Mutations in a helical minibinder against a MarR-type protein

A tryptophan stands out in the largely helical site on this target, an HTH marR-type domain-containing protein from Cellvibrionales. The sequence used may be only one domain of it.

Target: MNKPVAEESGSAQSLMGIPTAVDLLPYLMNRLTSKINRMWLLELRPHGLTIPRWQVLSILKVMDGCRIGELAEMAGSEQAVLSRVVDQMQRDGLIERRPAAEDSRATEVWITPSGDSLYQQLLPQAARHVDRLVRAFDDGEASQMAQSLEKMLDDIAGQ

Starting binder, 63 residues in three helices: MSLFSLFFSYLYSGDEAEVLRFFKKFLSKHSGHSPKSKKRFKKALKRMSELFKEYKKLRKKKR

This is the structural model for those sequences.
């Protein structure tokens, strides 16, 4: 009963032995994630950004001077993949590499003034993007949804 | 689980204390305990608080 429900949602189909919304949860979450990412990419693309590049900028705004391993862990990405993203961003002048003071073999990644300016330029769009995702809900509903998703993530991580 | 998703999820909650508490927990799992790591930790918390306030202004201005 894992049939996709592309044109229907929230129906009373469970009363008739048809798959419920709960049965379709993995499909719905995948479709939602794909749509969210596509919407955000359309905002990023005119600025020469991809979602991984935006993630790197966002992390460095909070934790400048990250090692590549730290960035990969925070972004939920493989280190080799993130290293290529960092290379591209360095070529574009958005970040720079510096040797770590305590271990010159280690490389730190720092946001540049150009990277910072681009992040600041897009911050209002990032805020509006979040607001669009939850506009149909009041603040209590949106908060509860976030908590439910976190609970799901924590439970899955513990398995 | 990416830090991007966690940051934006908690930033949306509207509770700065909750955001900072979660961020402290995350950093303690992923940072060392050296004086330099503690300085980075404090700086990251300050930057997160500043971003939270800026984000709240942008949302309030548009609502």
């Amino acid at each position: 009963m894992n049939k996709p429900v592309a044109e229907e949602s929230g129906s009373a189909q469970s009363l008739m032995g048809i798959p419920t919304a709960v049965d379709l949860l993995p499909y719905l979450m995948n479709r939602l994630t794909s749509k969210i990412n596509r919407m955000w990419l359309l905002e990023l693309r005119p600025h020469g950004l991809t979602i991984p590049r935006w993630q790197v900028l966002s992390i460095l705004k909070v934790m400048d001077g990250c090692r590549i391993g730290e960035l990969a862990e925070m972004a939920g990405s493989e280190q080799a993949v993130l290293s290529r993203v960092v290379d591209q961003m360095q070529r574009d002048g958005l970040i720079e590499r510096r040797p770590a003071a305590e271990d010159s073999r280690a490389t730190e990644v720092w946001i540049t003034p150009s990277g910072d300016s681009l992040y600041q330029q897009l911050l209002p769009q990032a805020a509006r993007h979040v607001d669009r995702l939850v506009r149909a809900f009041d603040d209590g509903e949106a908060s509860q949804m976030a908590q439910s998703l976190e609970k799901m993530l924590d439970d899955i991580a513990g398995q | 689980m990416s830090l991007f998703s966690l940051f934006f999820s908690y930033l949306y909650s509207g509770d700065e204390a909750e955001v900072l508490r979660f961020f402290k927990k995350f950093l303690s799992k992923h940072s060392g305990h050296s004086p330099k790591s503690k300085k980075r930790f404090k700086k990251a918390l300050k930057r997160m608080s500043e971003l939270f306030k800026e984000y709240k202004k942008l949302r309030k201005k548009k609502r």

Every structure and binding outcome here came from computation, and nothing was measured. Each mutant was made from the best design so far, called the template, and compared with it. Mutated residues belong to the binder, and the residues they contact belong to the target.

1. R40Q/L51F changed two residues in the binder's third helix. Arg40 had formed a salt bridge with target Glu70, while Leu51 only grazed Val62 and Tyr119. Predicted binding was reduced, and the mutant could not be placed reliably on the target. Losing the charge pair or crowding position 51 may have contributed, but the two effects could not be separated.

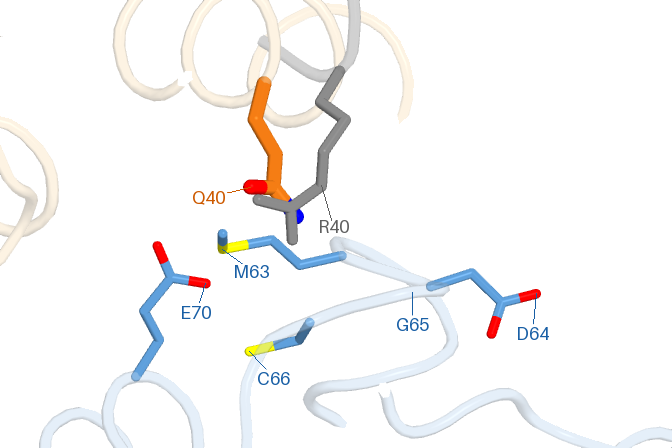
R40Q near target Met63 and Glu70, with the old side chain in gray, the new one in orange and target residues in blue. Each close-up shows one of several predicted models, with close polar atoms joined by dashes; the text counts only contacts that most of the models share.

2. F7M/K36E/R40D/E54M replaced Lys36 and Arg40, the salt-bridge partners of target Glu102 and Glu70. Binder Glu54 had rested on Leu123, and Phe7 had no stable contact. The calculation disfavored this mutant and gave no dependable complex. Both charge reversals put an acid where it would face another acid, making repulsion a plausible cause.

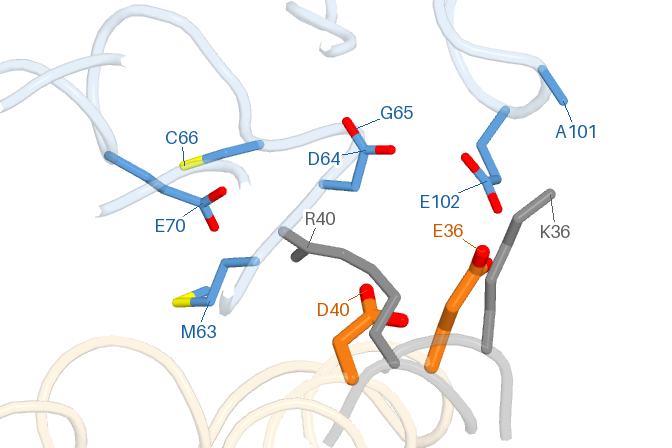
R40D and K36E with target Glu70, Glu102 and their neighbors.

3. L27Y/E54T/L58I/R63M altered Leu27, which lay against target Met63, and Glu54 and Leu58, which shared Leu123. Leu58 also met Pro124, while Arg63 had no lasting partner. Predicted binding was essentially unchanged, so the template stayed. Tyr27, Thr54 and Ile58 kept the old contacts and the new residue 63 remained free, though binder Tyr12 lost Val134. These positions apparently allowed some variation in shape.

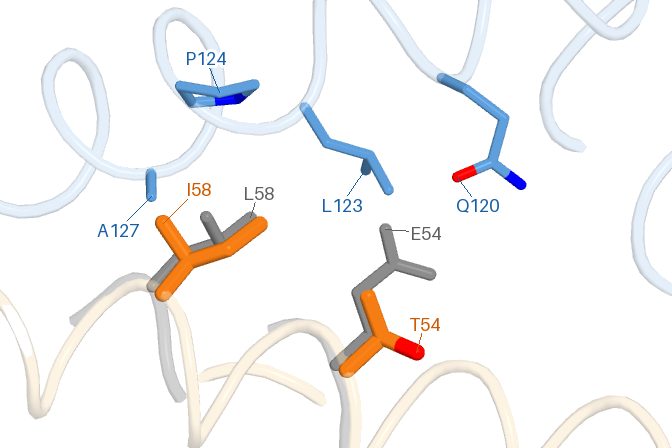
L58I and E54T beside target Gln120, Leu123, Pro124 and Ala127.

4. F4N/F26Y/R40T/R47W replaced Phe4, which brushed target Ser58 and Met74, and Phe26, which sat on Met74. It also removed the Arg40 bridge to Glu70 and changed Arg47, which lay on Val62. The mutant underperformed in silico, and its position on the target was uncertain. Added polarity at 4 and 26 or a rigid indole at 47 could each have disturbed the fit.

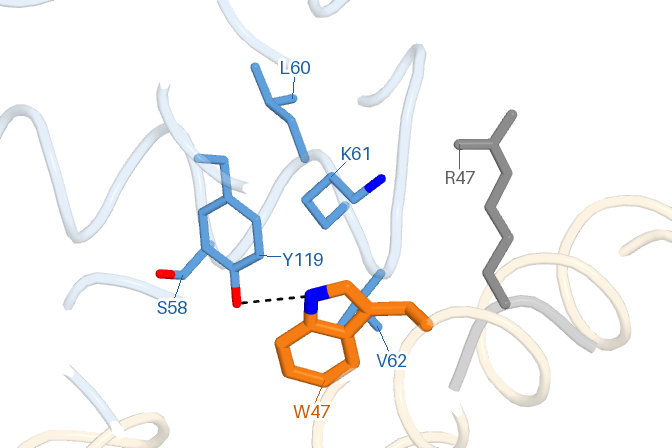
R47W near target Leu60, Lys61, Val62 and Tyr119.

5. F4L/L27P changed the lightly engaged Phe4 together with Leu27, the partner of target Met63. This pair was inferior by the score and yielded no trustworthy binding mode. Proline lacks the amide hydrogen needed for helical hydrogen bonding and may have distorted the second helix, although the smaller side chain at 4 could also have mattered.

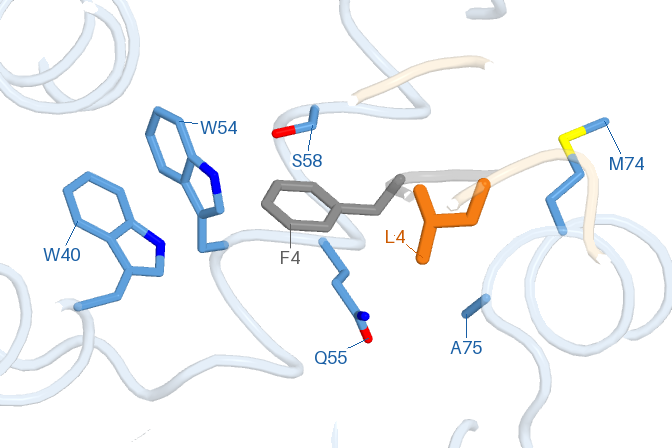
F4L, laid onto the earlier design's pose, near target Trp54, Gln55, Ser58 and Met74.

6. R40D/R47M removed the arginines that paired with target Glu70 and leaned on Val62. Predicted binding fell, and no convincing complex emerged. Asp40 would again face an acidic patch, containing Asp64 as well as Glu70. Methionine could preserve the nonpolar reach of Arg47 but none of its polar head, so either mutation might have been responsible.

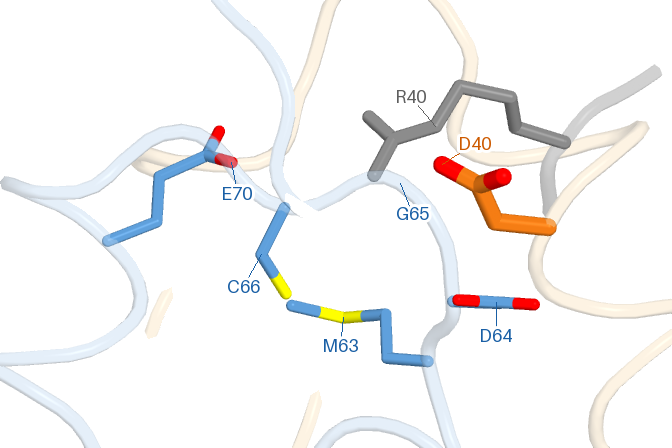
R40D with target Met63, Asp64, Gly65, Cys66 and Glu70.

7. F8Y/Y55S changed Phe8, in marginal contact with target Trp54 and Val130, and Tyr55, which rested on Ala127. The calculation disfavored the pair and left its placement unresolved. Serine would leave much of the space of the Tyr55 ring empty, a possible cost alongside that of fitting a new hydroxyl at 8.

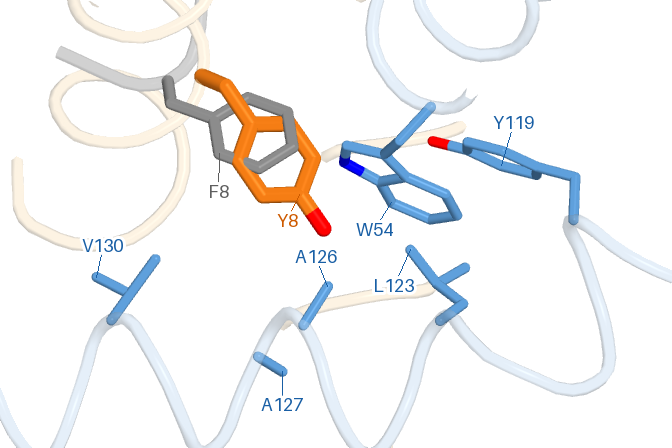
F8Y among target Trp54, Tyr119, Leu123 and Val130.

8. M1E/F7I/R40L/Y55S changed Met1 and Phe7, neither steadily engaged, along with the binder's partners for Glu70 and Ala127. This mutant also underperformed in silico, with no reliable arrangement of the chains. Its shared Y55S mutation added to the suspicion that the ring mattered, though the Arg40 salt bridge was removed as well.

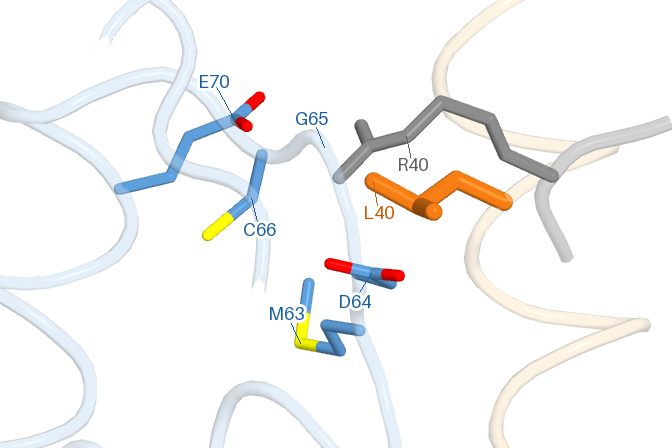
R40L beside target Met63, Asp64 and Glu70.

9. F7Q/F26L/E54D/Y55Q replaced the unengaged Phe7 and three residues that met the target: Phe26 at Met74, Glu54 at Leu123 and Tyr55 at Ala127. Predicted binding was reduced, and the complex was poorly defined. The mutant gave up aromatic surface at both 26 and 55, while aspartate suits a helix less well than glutamate. Any of these could have counted against it.

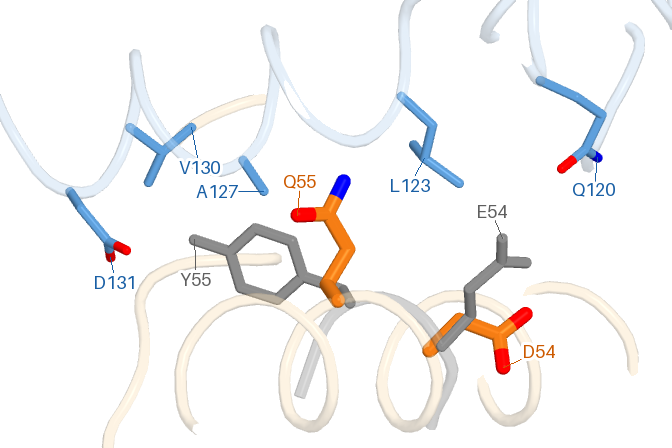
Y55Q and E54D near target Gln120, Leu123, Ala127 and Val130.

10. L51M/Y55Q altered Leu51, at the fringe of target Val62 and Tyr119, and its neighbor one turn along, Tyr55, over Ala127. The result was inferior by the score, again without a credible placement. Since leucine to methionine is a mild exchange, loss of the ring at 55 was the likelier explanation.

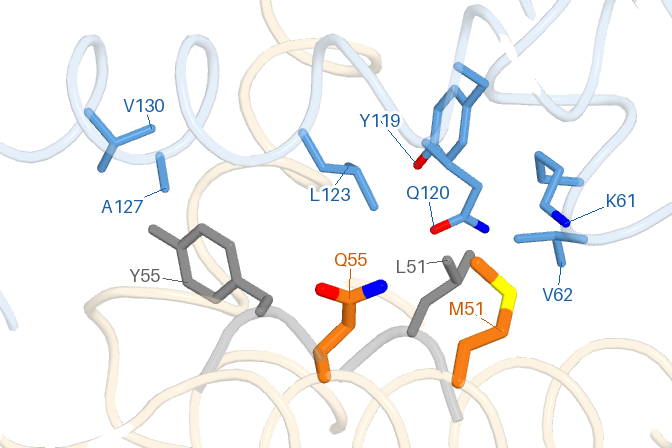
L51M and Y55Q with target Lys61, Val62, Tyr119, Leu123 and Ala127.

11. S2P/F23Y/R40V/L58F changed the residues touching target Ala75, Val62, Glu70 and the Leu123–Pro124 pair, respectively. Predicted binding stayed about level, and the template was retained. Pro2 held no steady contact, Tyr23 and Val40 only skimmed Met63, and Phe58 kept both partners. Binder Arg59 gained Val130, while Lys60 met Asp131 and formed a backbone hydrogen bond with it. The Arg40 salt bridge was therefore dispensable here, perhaps because these gains offset it.

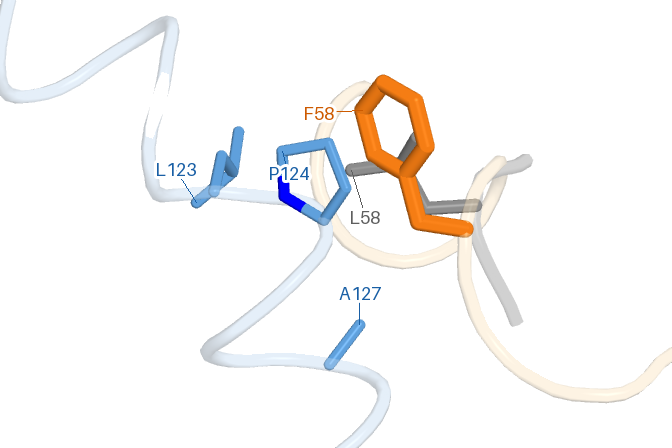
L58F against target Leu123, Pro124 and Ala127.

12. S9R/E54L changed Ser9, which just reached target Ala146, and Glu54, which lay on Leu123. The calculation had no clear preference, leaving the template in place. Leu54 kept its contact. Arg9 formed a salt bridge with Glu150, but binder Tyr10 lost its hydrogen bond to that same glutamate, suggesting that one polar interaction had simply displaced another.

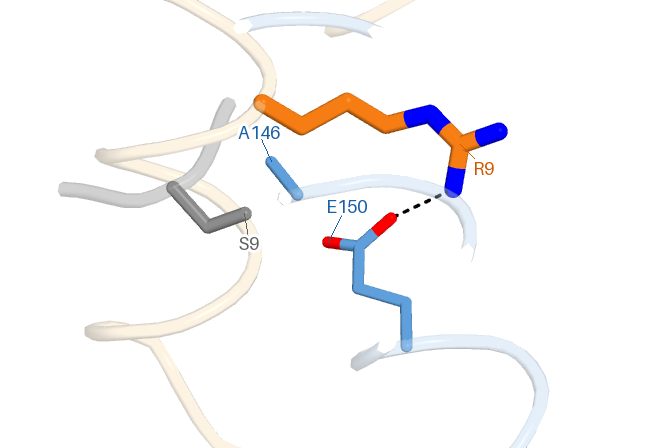
S9R with target Ala146 and Glu150.

13. F4I/R47Y/E54D/R59D replaced the peripheral Phe4, Arg47 on target Val62, Glu54 on Leu123, and Arg59, which bridged to Asp131. Predicted binding declined, and no well-supported complex was found. Asp59 may have repelled its former partner. However, each of the other three positions had also been changed in earlier disfavored mutants, so the cause remained open.

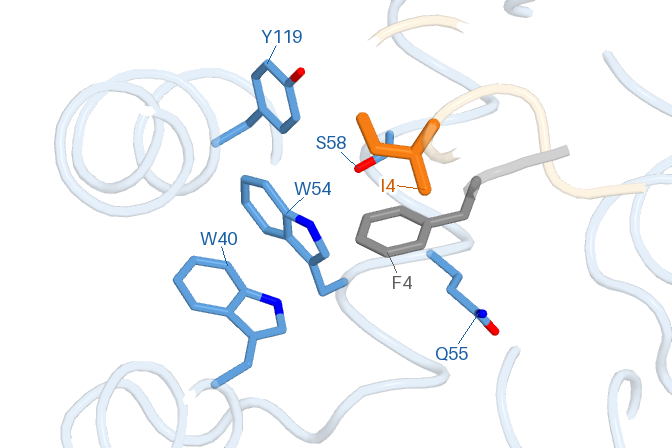
F4I, laid onto the earlier design's pose, near target Trp40, Trp54, Gln55 and Ser58.

14. S9F/L58I returned to Ser9, at the edge of target Ala146, and Leu58, on Leu123 and Pro124. This mutant outperformed the template in silico and replaced it. Phe9 settled against Val134, Ala146 and Leu149, and Ile58 added Ala127 to its contacts. Binder Arg21 gained a salt bridge with Glu150, which Lys25 also touched. Covering a nonpolar patch with a ring probably helped most, since L58I had appeared in a neutral mutant, but neither mutation was tested alone.

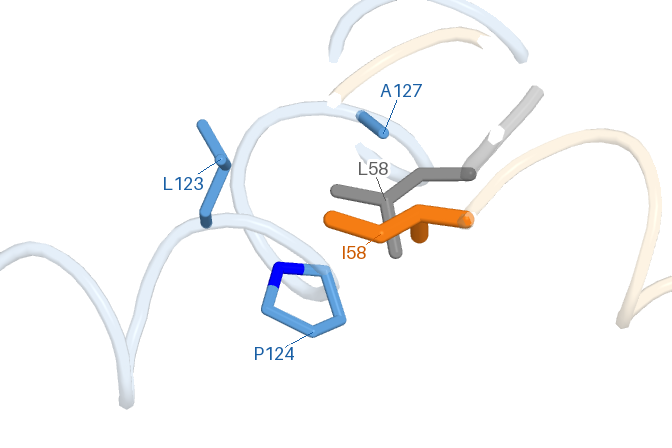
L58I beside target Leu123, Pro124 and Ala127.

15. F7L/Y55F, made on the new template, changed the still unengaged Phe7 and removed the hydroxyl from Tyr55, over target Ala127. Predicted binding was about the same, and the mutations were not kept. Leu7 found no stable partner and Phe55 stayed on Ala127, while binder Lys29 lost a salt bridge with Asp154. Set beside the serine and glutamine mutants, this suggested that the ring at 55 mattered more than its hydroxyl.

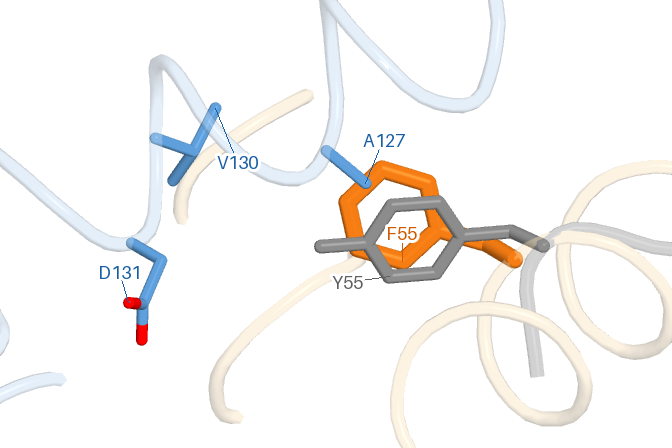
Y55F near target Ala127, Val130 and Asp131.

16. F8H/S13Y/H30V/A44G touched all three helices. In the template, Phe8 lay on target Val130 and Ser13 on Ser143, while His30 grazed Glu73 and Ala44 grazed Val62 and Met63. Predicted binding improved greatly, and this became the template. His8 rested on Trp54 and hydrogen-bonded to target Ser58 and Tyr119. Tyr13 covered Val130 and Val134 and hydrogen-bonded to Asp131. Val30 nestled among Met63, Glu70, Glu73 and Met74, whereas Gly44 merely brushed Val62.

The binder's N-terminal end also shifted its contacts: Met1 gained Leu153, Ser2 bonded to the Ala75 backbone and Phe4 met Gln55, while Leu6, Tyr10 and Tyr12 lost packing on Leu149, Gln147 and Val134, respectively. Rings that both pack and hydrogen-bond probably suited this mixed surface, although the gain belonged to the four mutations together.

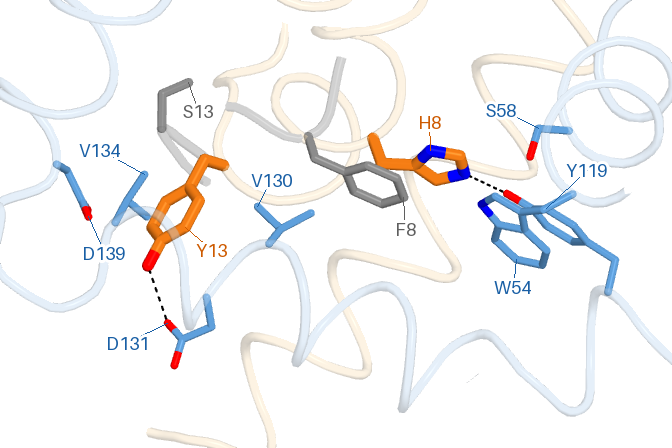
S13Y and F8H with target Trp54, Ser58, Tyr119, Val130, Asp131 and Val134.

17. L27F/K62Q changed Leu27, on target Met63, and Lys62, which now formed a salt bridge with Asp131. The calculation disfavored the mutant, and the template stood. Phe27 still met Met63, but Gln62 instead hydrogen-bonded to the Pro124 backbone. Binder Ser2, Phe4 and Phe7 lost their contacts with Ala75, Gln55 and Ser58, while Leu6, Phe9 and Tyr10 gained Leu149, Val130 and Glu150. The missing salt bridge and the resettled first helix may explain the decline, especially as a ring at 27 had been tolerated earlier.

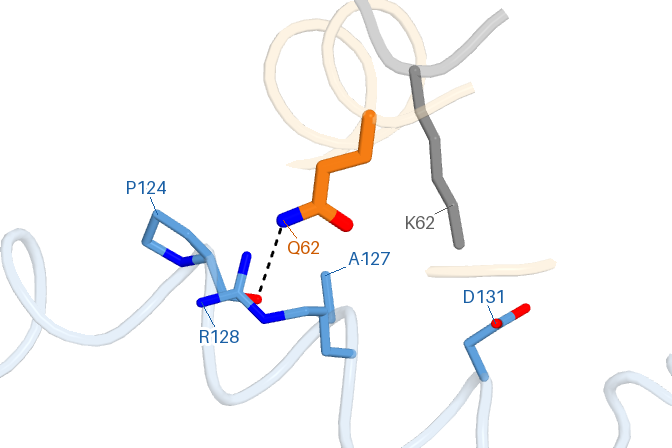
K62Q near target Pro124, Ala127, Arg128 and Asp131.

The best design was mutant 16, which carried F8H/S9F/S13Y/H30V/A44G/L58I. It was far superior to the starting binder by the score, and its interface was predicted with confidence.

Final binder: MSLFSLFHFYLYYGDEAEVLRFFKKFLSKVSGHSPKSKKRFKKGLKRMSELFKEYKKIRKKKR

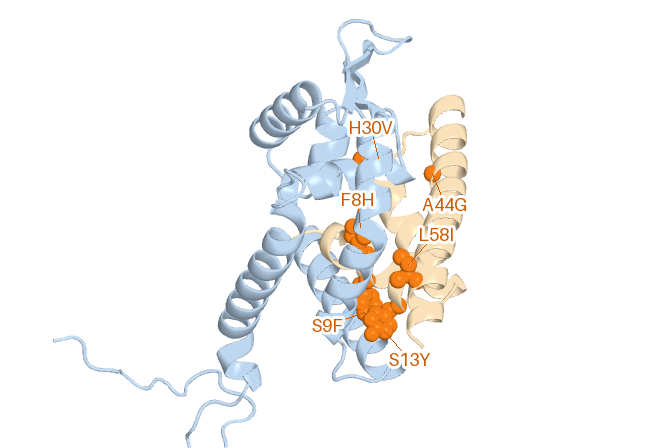
The whole final complex, with the target in pale blue, the binder in pale orange and side chains that differ from the start as orange spheres.

Against this target, the predictions favored a first helix rich in rings. Binder His8 supplied a polar ring for target Trp54, Ser58 and Tyr119, Phe9 a nonpolar one for Val134, Ala142 and Ala146, and Tyr13 both packing on Val130 and a hydroxyl for Asp131. The second helix covered target Met63 and Met74 with nonpolar Phe26, Leu27 and Val30. On the third, the calculations favored an aromatic residue at 55 over Ala127 and a hydrophobic one at 58 against Leu123, while position 54 accepted threonine or leucine.

Around this core, basic binder residues met the target's acids: Arg21 and Lys25 at Glu150, Lys36 at Glu102, Arg40 at Glu70, Arg59 at Asp139 and Lys62 at Asp131. Not every bridge was essential, but the predictions argued against acids at 36, 40 or 59, smaller polar residues at 55 and proline at 27. Every mutant that replaced Phe4, Phe26, Arg47 or Leu51 was also disfavored. Because all mutations came in groups, these preferences remain inferences about individual positions.